# Mutating a minibinder against an AraC family transcriptional regulator

The target is an AraC family transcriptional regulator from Eubacteriales, or possibly one domain of it.

Target sequence: MKVVYHPEKAYSEMYVKFLFSSIIKEIYEAMDLPDEKRLSREIDRLYRAKRLQDVWKLTEKAMEELEEYLAEEEKGTRSEVTQVKNYIYQNYQEELSVDILAEKVYLSPGYLSYIFKQETGMNLNRFIKAFRMDKAKELLENSQKKISQIAKEVGFSNNSYFCRSFREYFGVTPESCRKGTAEYEKMDTEI

Starting binder sequence: EEDEDEDEDEEVDEFLKFAAKILARLKKLIDKSNGPKVAESIAKAIDTLEWFAEEFEALEEEQ

Computed backbone of the complex, before any changes:
């Protein structure tokens, strides 16, 4: 192994490796990477390094990944939009607003609205309503629940608003949607 | 191998330039971080590099 630095400066190969392992560890922890073994592999590579330039290259690689990660965060990463979508899928029955969702992903409401539309092509409030409408149709087709109960179960507090929204989305009223399905099947079997 | 003395000085100079470059990049990134977790991790890396620079400077003064 070549000497990494001047002996009189009291630095050893192991000390330099310890220093840069700490730096690389903090860089990877900043990115919140899902692969737990990634950090262990990079640290193993660092302690196996034979030259200072190899330590340098490993640190540079980590820095480039962090810079890329933060640049993607500025563009409204898929991670925050995915988290918001998943939160909506699991909590659509409750009160949802841009403010509530933005808080969950640690963004301002305006920024969340912007990146959500950029990634999905759809306004966030419209996305929530669309998901609720699709769930309402499932309940209409697969249960005998009252229209008013379905509206409440999919997160609407006002039945009239629910019915108008359903018609705007599907082109038919909730009652017509349910009745049409039953009568269509009945016509197939009778006359 | 006869050029080792000059090569060692260049490696030390490049090492110091590399450390300074990384420090400058981390300081730029912490200003752009969007969350306290990201900023805290970057700040710890900055503190480590600055501590190293202070130790290096202190050892040189003793010699």
């Amino acid at each position: 192994m070549k000497v990494v630095y001047h002996p009189e400066k009291a630095y050893s190969e192991m000390y330099v490796k310890f220093l840069f392992s700490s730096i690389i560890k903090e860089i990877y922890e900043a990115m919140d990477l899902p692969d737990e073994k990634r950090l262990s592999r990079e640290i193993d590579r660092l302690y196996r390094a034979k030259r200072l330039q190899d330590v340098w290259k490993l640190t540079e690689k980590a820095m480039e990944e962090l810079e890329e990660y933060l640049a993607e965060e500025e563009k409204g990463t898929r991670s925050e939009v995915t988290q918001v979508k998943n939160y909506i899928y699991q909590n659509y029955q409750e009160e949802l607003s841009v403010d509530i969702l933005a808080e969950k992903v640690y963004l301002s409401p305006g920024y969340l609205s912007y990146i959500f539309k950029q990634e999905t092509g759809m306004n966030l409030n419209r996305f929530i309503k669309a998901f609720r409408m699709d769930k309402a149709k499932e309940l209409l087709e697969n249960s005998q629940k009252k229209i008013s109960q379905i509206a409440k179960e999919v997160g609407f507090s006002n039945n009239s608003y629910f019915c108008r929204s359903f018609r705007e989305y599907f082109g038919v009223t909730p009652e017509s949607c349910r009745k049409g399905t039953a009568e269509y099947e009945k016509m197939d079997t009778e006359i | 191998e006869e050029d080792e003395d000059e090569d060692e000085d260049e490696e030390v100079d490049e090492f110091l330039k590399f450390a300074a470059k990384i420090l400058a990049r981390l300081k730029k990134l912490i200003d752009k971080s969007n969350g306290p977790k990201v900023a805290e991790s970057i700040a710890k890396a900055i503190d480590t590099l600055e501590w190293f620079a202070e130790e290096f400077e202190a050892l040189e003064e003793e010699q």

Every structure and outcome here comes from computation, and no binding has been measured.

## Asn34 to Lys

What happens when Asn34, in the loop between the binder's two helices, becomes Lys? The design ranks about level with the starting binder in the prediction. Asn34 only grazes the target's Glu73, and Lys34 finds no lasting partner, while the binder settles in a different position. Lysine could pair with a glutamate, but a nearby opposite charge does not guarantee a salt bridge. The starting binder remains the incumbent, the best design so far.

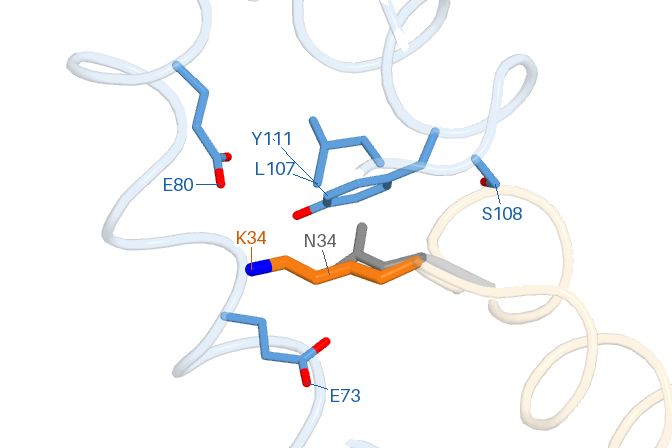
Asn34 to Lys near the target's Glu73, Glu80 and Tyr111, with the old binder laid onto the new pose, the old side chain gray, the new one orange and target residues blue. Each close-up shows one of several predicted models, with close polar atoms joined by dashes; the text counts only contacts that most of the models share.

## Arg25 to Tyr

How does the binder fare with Arg25 to Tyr, in its first helix? It comes out far behind the incumbent in the prediction. Arg25 forms salt bridges with the target's Glu60 and Glu67 and lies against Met63. Tyrosine still meets Met63, and it touches and hydrogen bonds to Glu67, but it has no charge to offer either glutamate. The binder's Leu26 gains contact with the target's Ile27, evidently too little to compensate. Losing a positive charge on this acidic patch is the likely cost, and Arg25 stays.

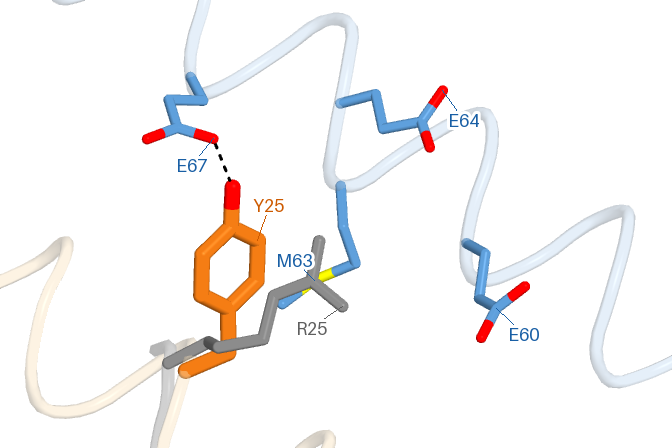
Arg25 to Tyr, with the target's Glu60, Met63, Glu64 and Glu67.

## Ser41 to His

What about Ser41 to His, in the binder's second helix? This mutation is predicted to boost binding. The small serine touches only the target's Ala30. Histidine keeps that contact, rests against Glu29 and hydrogen bonds to Glu26. Its ring offers both a broader surface and nitrogens that can donate a hydrogen bond, which probably suits these acidic neighbors just beyond serine's reach. The design with His41 becomes the incumbent.

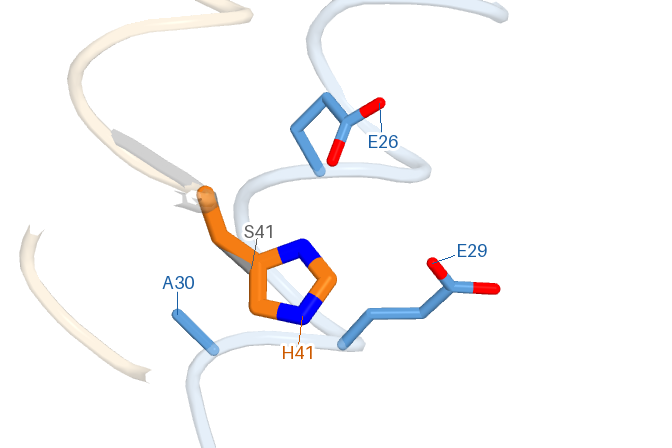
Ser41 to His, with the target's Glu26, Glu29 and Ala30.

## Leu59 to Phe and Glu60 to Ala

Near the end of the binder's second helix, what do Leu59 to Phe and Glu60 to Ala do together? Computed binding holds roughly steady. Both original residues merely brush the target's Lys9. Phe59 brushes Tyr11 instead, Ala60 has no stable contact, and the binder's Trp51 loses its contact with the target's Tyr15. Little seems to be at stake at this edge, although a paired change can conceal opposing effects. Neither mutation is kept.

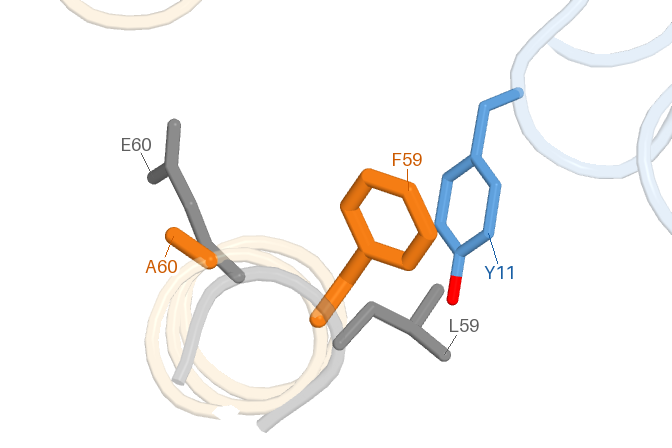
Leu59 to Phe and Glu60 to Ala, with the target's Tyr11 and the old binder laid onto the new pose.

## Phe18 to Ser and Arg25 to Asn

Where does the design land with Phe18 to Ser and Arg25 to Asn, both in the binder's first helix? It scores below the incumbent. Phe18 nestles against the target's Phe20, Trp56 and Thr59, whereas serine reaches only Trp56, touching it and forming a hydrogen bond. Asn25 retains the contact with the target's Met63 but gives up the salt bridges to Glu60 and Glu67. The binder also moves on the target.

Either the lost aromatic surface or the lost charge could explain the drop, and this design cannot separate them. The drop is smaller than with Tyr25 alone, so lost charge may not be the whole explanation for that earlier result. Phe18 and Arg25 both stay.

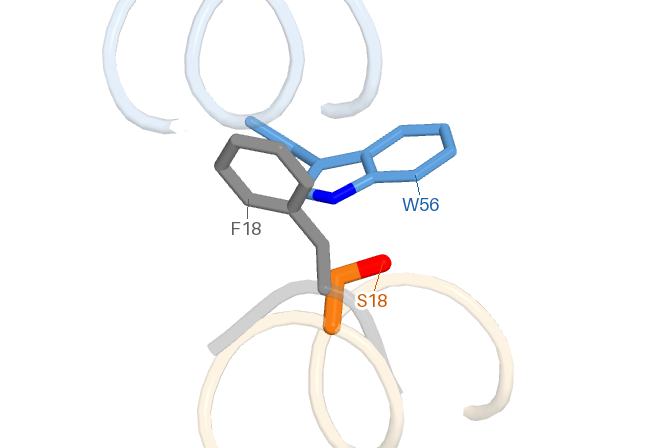
Phe18 to Ser, with the target's Trp56 and the old binder laid onto the new pose.

## Phe52 to Met

What follows from Phe52 to Met, in the binder's second helix? The prediction is essentially a tie. Phe52 sits against the target's Tyr11, Tyr15 and Leu19. Methionine keeps Leu19 and exchanges the tyrosines for Phe20. A flexible, nonpolar side chain can apparently find comparable packing here, suggesting that an aromatic ring is not essential. The incumbent keeps Phe52.

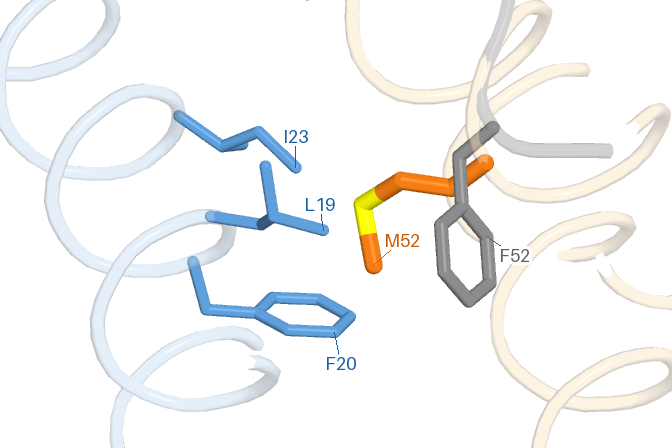
Phe52 to Met, with the target's Leu19, Phe20 and Ile23 and the old binder laid onto the new pose.

## Leu59 to Lys

Does Leu59 to Lys, toward the binder's C terminus, alter the picture? Predicted binding stays about where it was. Leucine's faint contact with the target's Lys9 disappears, and the new lysine holds on to nothing. Replacing a nonpolar side chain with a charged one probably matters little because the position is hardly buried against the target. Leu59 is retained.

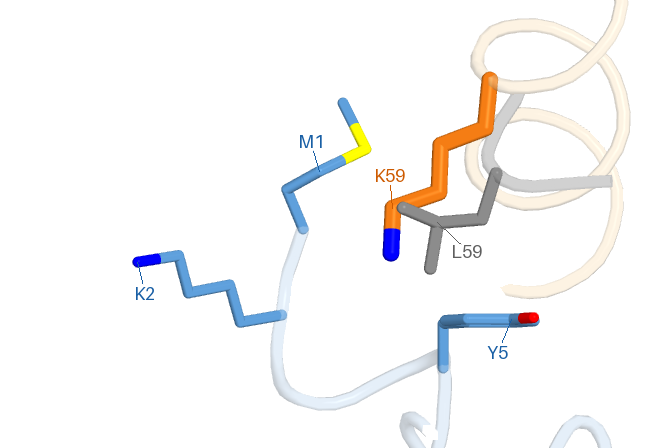
Leu59 to Lys, with the target's Met1, Lys2 and Tyr5 and the old binder laid onto the new pose.

## Glu8 to Phe and Thr48 to Ile

How do Glu8 to Phe in the binder's first helix and Thr48 to Ile in its second work out? The design scores on a par with the incumbent. Phe8 leans on the target's His6, just as Glu8 does. Thr48 touches the target's Ile23, and isoleucine extends that contact to Leu19 and Ser22. Swapping a hydroxyl for hydrocarbon looks well suited to this largely nonpolar patch, yet the pair brings no predicted gain, and the contacts do not show why. Both mutations are set aside.

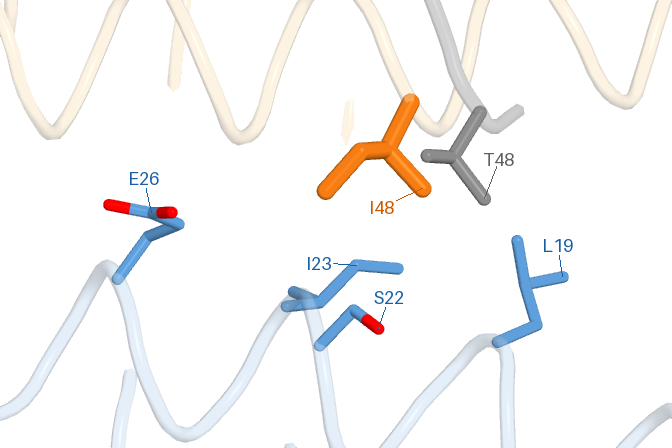
Thr48 to Ile, with the target's Leu19, Ser22, Ile23 and Glu26.

## Asp9 to Glu and Lys37 to Tyr

What is the effect of Asp9 to Glu in the binder's first helix, along with Lys37 to Tyr early in its second? There is no clear change in computed binding. Neither acid at position 9 engages the target consistently. Lys37 forms a salt bridge with the target's Asp32, while tyrosine hydrogen bonds to the backbone of Glu29 and lies against Ala30. The binder's Glu11 also picks up the target's Leu52. The new contacts may offset the lost salt bridge, which would make this charge more replaceable than the one on Arg25. The incumbent stands.

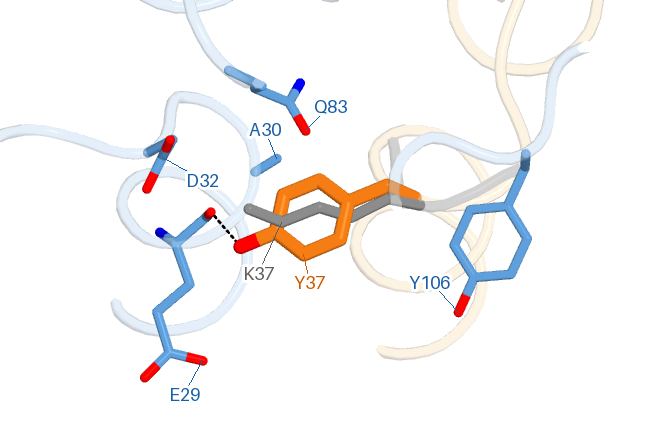
Lys37 to Tyr, with the target's Glu29, Ala30 and Asp32 and the old binder laid onto the new pose.

## Glu60 to Leu

Suppose the binder's Glu60, at the far end of the second helix, becomes Leu: what then? The two designs finish about even in the prediction. Glutamate only skims the target's Lys9, and leucine makes no dependable contact. Elsewhere, the binder's Phe15 gains the target's Leu19. Opposite charges in such light contact seem to contribute little, and the leucine is not carried forward.

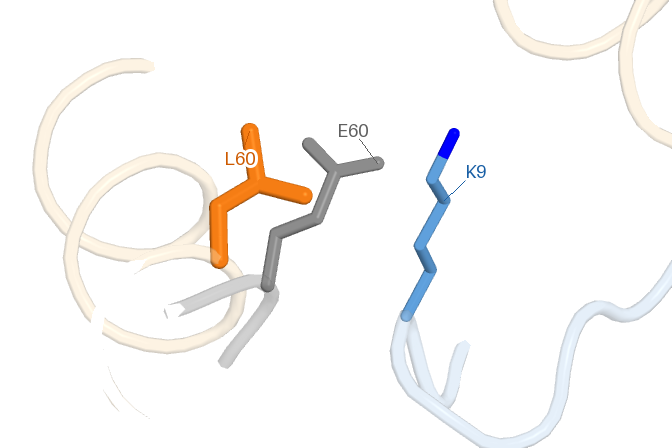
Glu60 to Leu, with the target's Lys9 and the old binder laid onto the new pose.

## Glu55 to Arg and Glu60 to Leu

What if Glu60 to Leu is combined with Glu55 to Arg on the same binder helix? This design ranks alongside the incumbent. Position 55 grazes the target's Tyr15 whether it is negative or positive. Leu60 again lacks a partner, and the binder's Thr48 adds a contact with the target's Leu19. With no salt bridge to make or break at position 55, reversing its charge appears to matter little. Both glutamates remain.

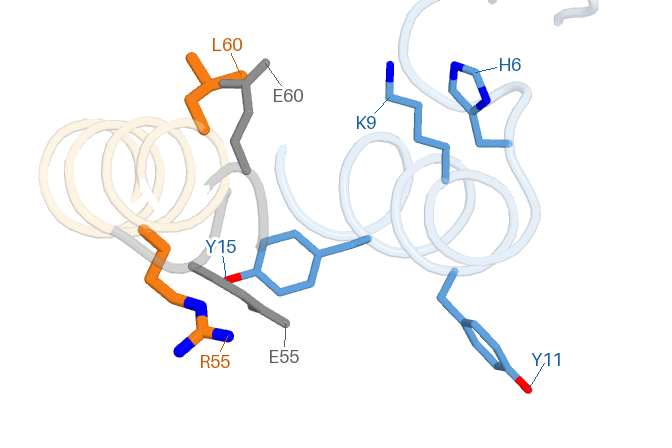
Glu55 to Arg and Glu60 to Leu, with the target's His6, Lys9, Tyr11 and Tyr15.

## Glu60 to Asp

How does the binder respond to Glu60 to Asp, which shortens the side chain and preserves its charge? Computed binding is much the same. The slight touch on the target's Lys9 is gone, and the binder sits somewhat differently. Alanine, leucine and aspartate have now all appeared here without a clear effect, suggesting that the target asks little of this position. The incumbent is unchanged.

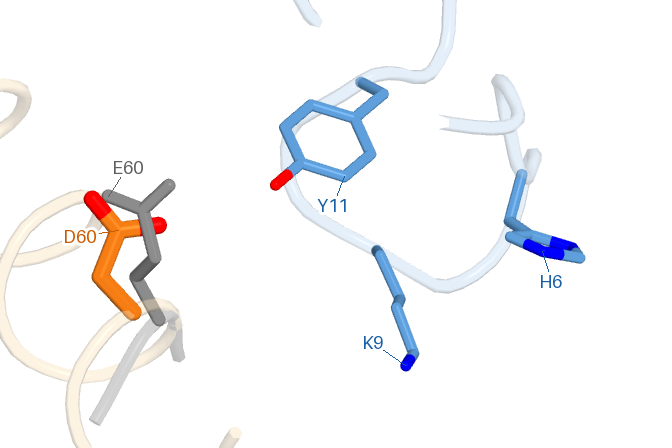
Glu60 to Asp, with the target's His6, Lys9 and Tyr11.

## Leu59 to Val

And what of Leu59 to Val, next door on the binder? It is predicted to leave binding about the same. The shorter valine loses leucine's glancing contact with the target's Lys9, and the binder's placement changes. Together with the phenylalanine and lysine designs, this suggests that neither size nor charge counts for much here. Leu59 stays.

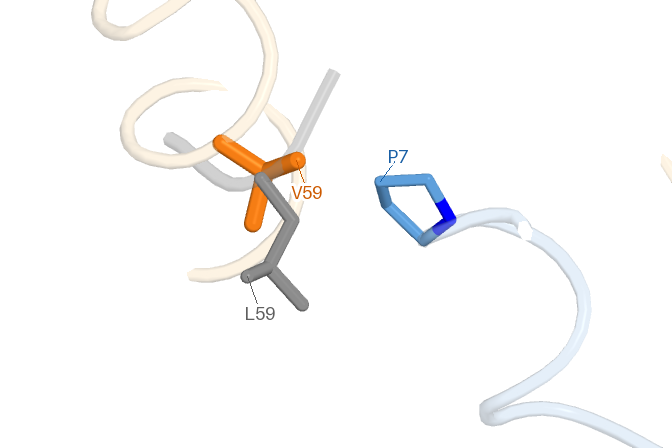
Leu59 to Val, with the target's Pro7 and the old binder laid onto the new pose.

## Lys32 to Arg and Asn34 to Lys

In the binder's loop, what comes of Lys32 to Arg together with Asn34 to Lys? The design comes out ahead in the prediction. In the incumbent, neither position has a firm hold on the target. Arg32 now forms a salt bridge with the target's Glu74 and a hydrogen bond to Tyr114. Lys34 forms a salt bridge with Glu80, makes a backbone hydrogen bond with Glu73, and rests against Glu73, Leu107 and Tyr111. The binder's Val38 also gains the target's Ala30.

Long, positive side chains suit this surface, since their tips can meet glutamates while their stems lie along nonpolar groups. Why, then, does Lys34 make no difference earlier? Arginine's broad, hydrogen bonding tip may hold the loop where the lysine can engage. That is only an inference, because Arg32 is never tried alone and the earlier design also lacks His41. Both mutations enter the new incumbent.

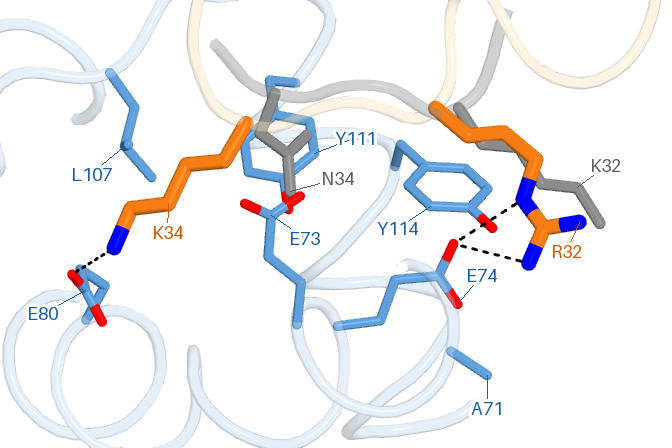
Lys32 to Arg and Asn34 to Lys, with the target's Glu73, Glu74, Glu80, Leu107, Tyr111 and Tyr114 and the old binder laid onto the new pose.

## Lys21 to Met

What does Lys21 to Met, in the binder's first helix, bring? The design ranks about equal with the incumbent. Lys21 has no persistent contact, and methionine just reaches the target's Glu60. A nonpolar side chain at the fringe of an acidic patch probably has little to gain, and Lys21 is kept.

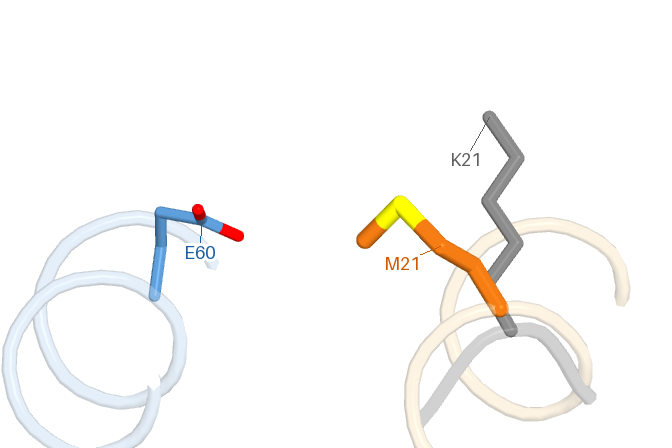
Lys21 to Met, with the target's Glu60.

## The resulting binder and what the target wants

The best design overall carries Lys32 to Arg, Asn34 to Lys and Ser41 to His. It ranks higher than the starting binder, and its interface is predicted with confidence.

Final binder sequence: EEDEDEDEDEEVDEFLKFAAKILARLKKLIDRSKGPKVAEHIAKAIDTLEWFAEEFEALEEEQ

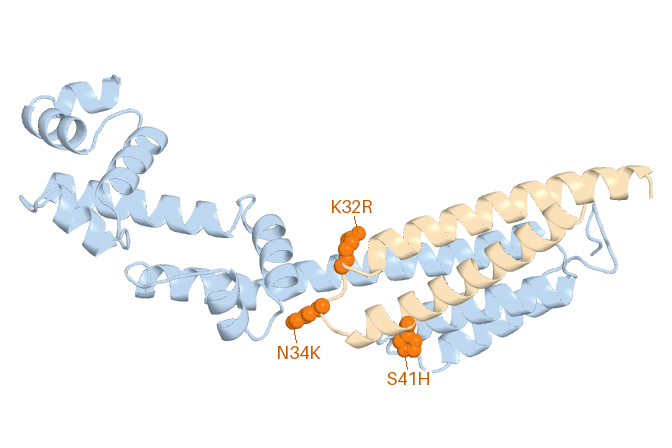
The whole final complex, with the target pale blue, the binder pale orange and the side chains that differ from the start as orange spheres.

The predictions favor a nonpolar core bordered by side chains that complement the target's acids. On the binder's first helix, Phe15, Phe18, Ile22, Leu26 and Leu29 cover a strip that includes the target's Phe20, Trp56, Met63, Leu66 and Leu70. On the second, Ile42 meets the target's Leu66, Leu49 meets Ile23, and Trp51, Phe52 and Phe56 cover the patch around Tyr11, Tyr15 and Leu19. Most of these binder residues are never mutated, so their importance is inferred from contacts. Position 52 accepts methionine as well as phenylalanine.

Around that core, the predictions favor Arg25 between the target's Glu60 and Glu67, His41 donating or accepting a hydrogen bond at the target's Glu26, and Arg32 and Lys34 as a pair reaching the target's Glu74 and Glu80. The binder's Lys37 pairs with the target's Asp32, though tyrosine appears tolerated there.

They disfavor replacing Arg25 with the neutral residues tried, whether tyrosine alone or asparagine combined with shrinking Phe18 to serine. The mutations tried at the binder's lightly engaged positions 21, 55, 59 and 60 leave computed binding about the same. Both predicted gains come where new polar side chains reach the target's glutamates and add packing as they do so.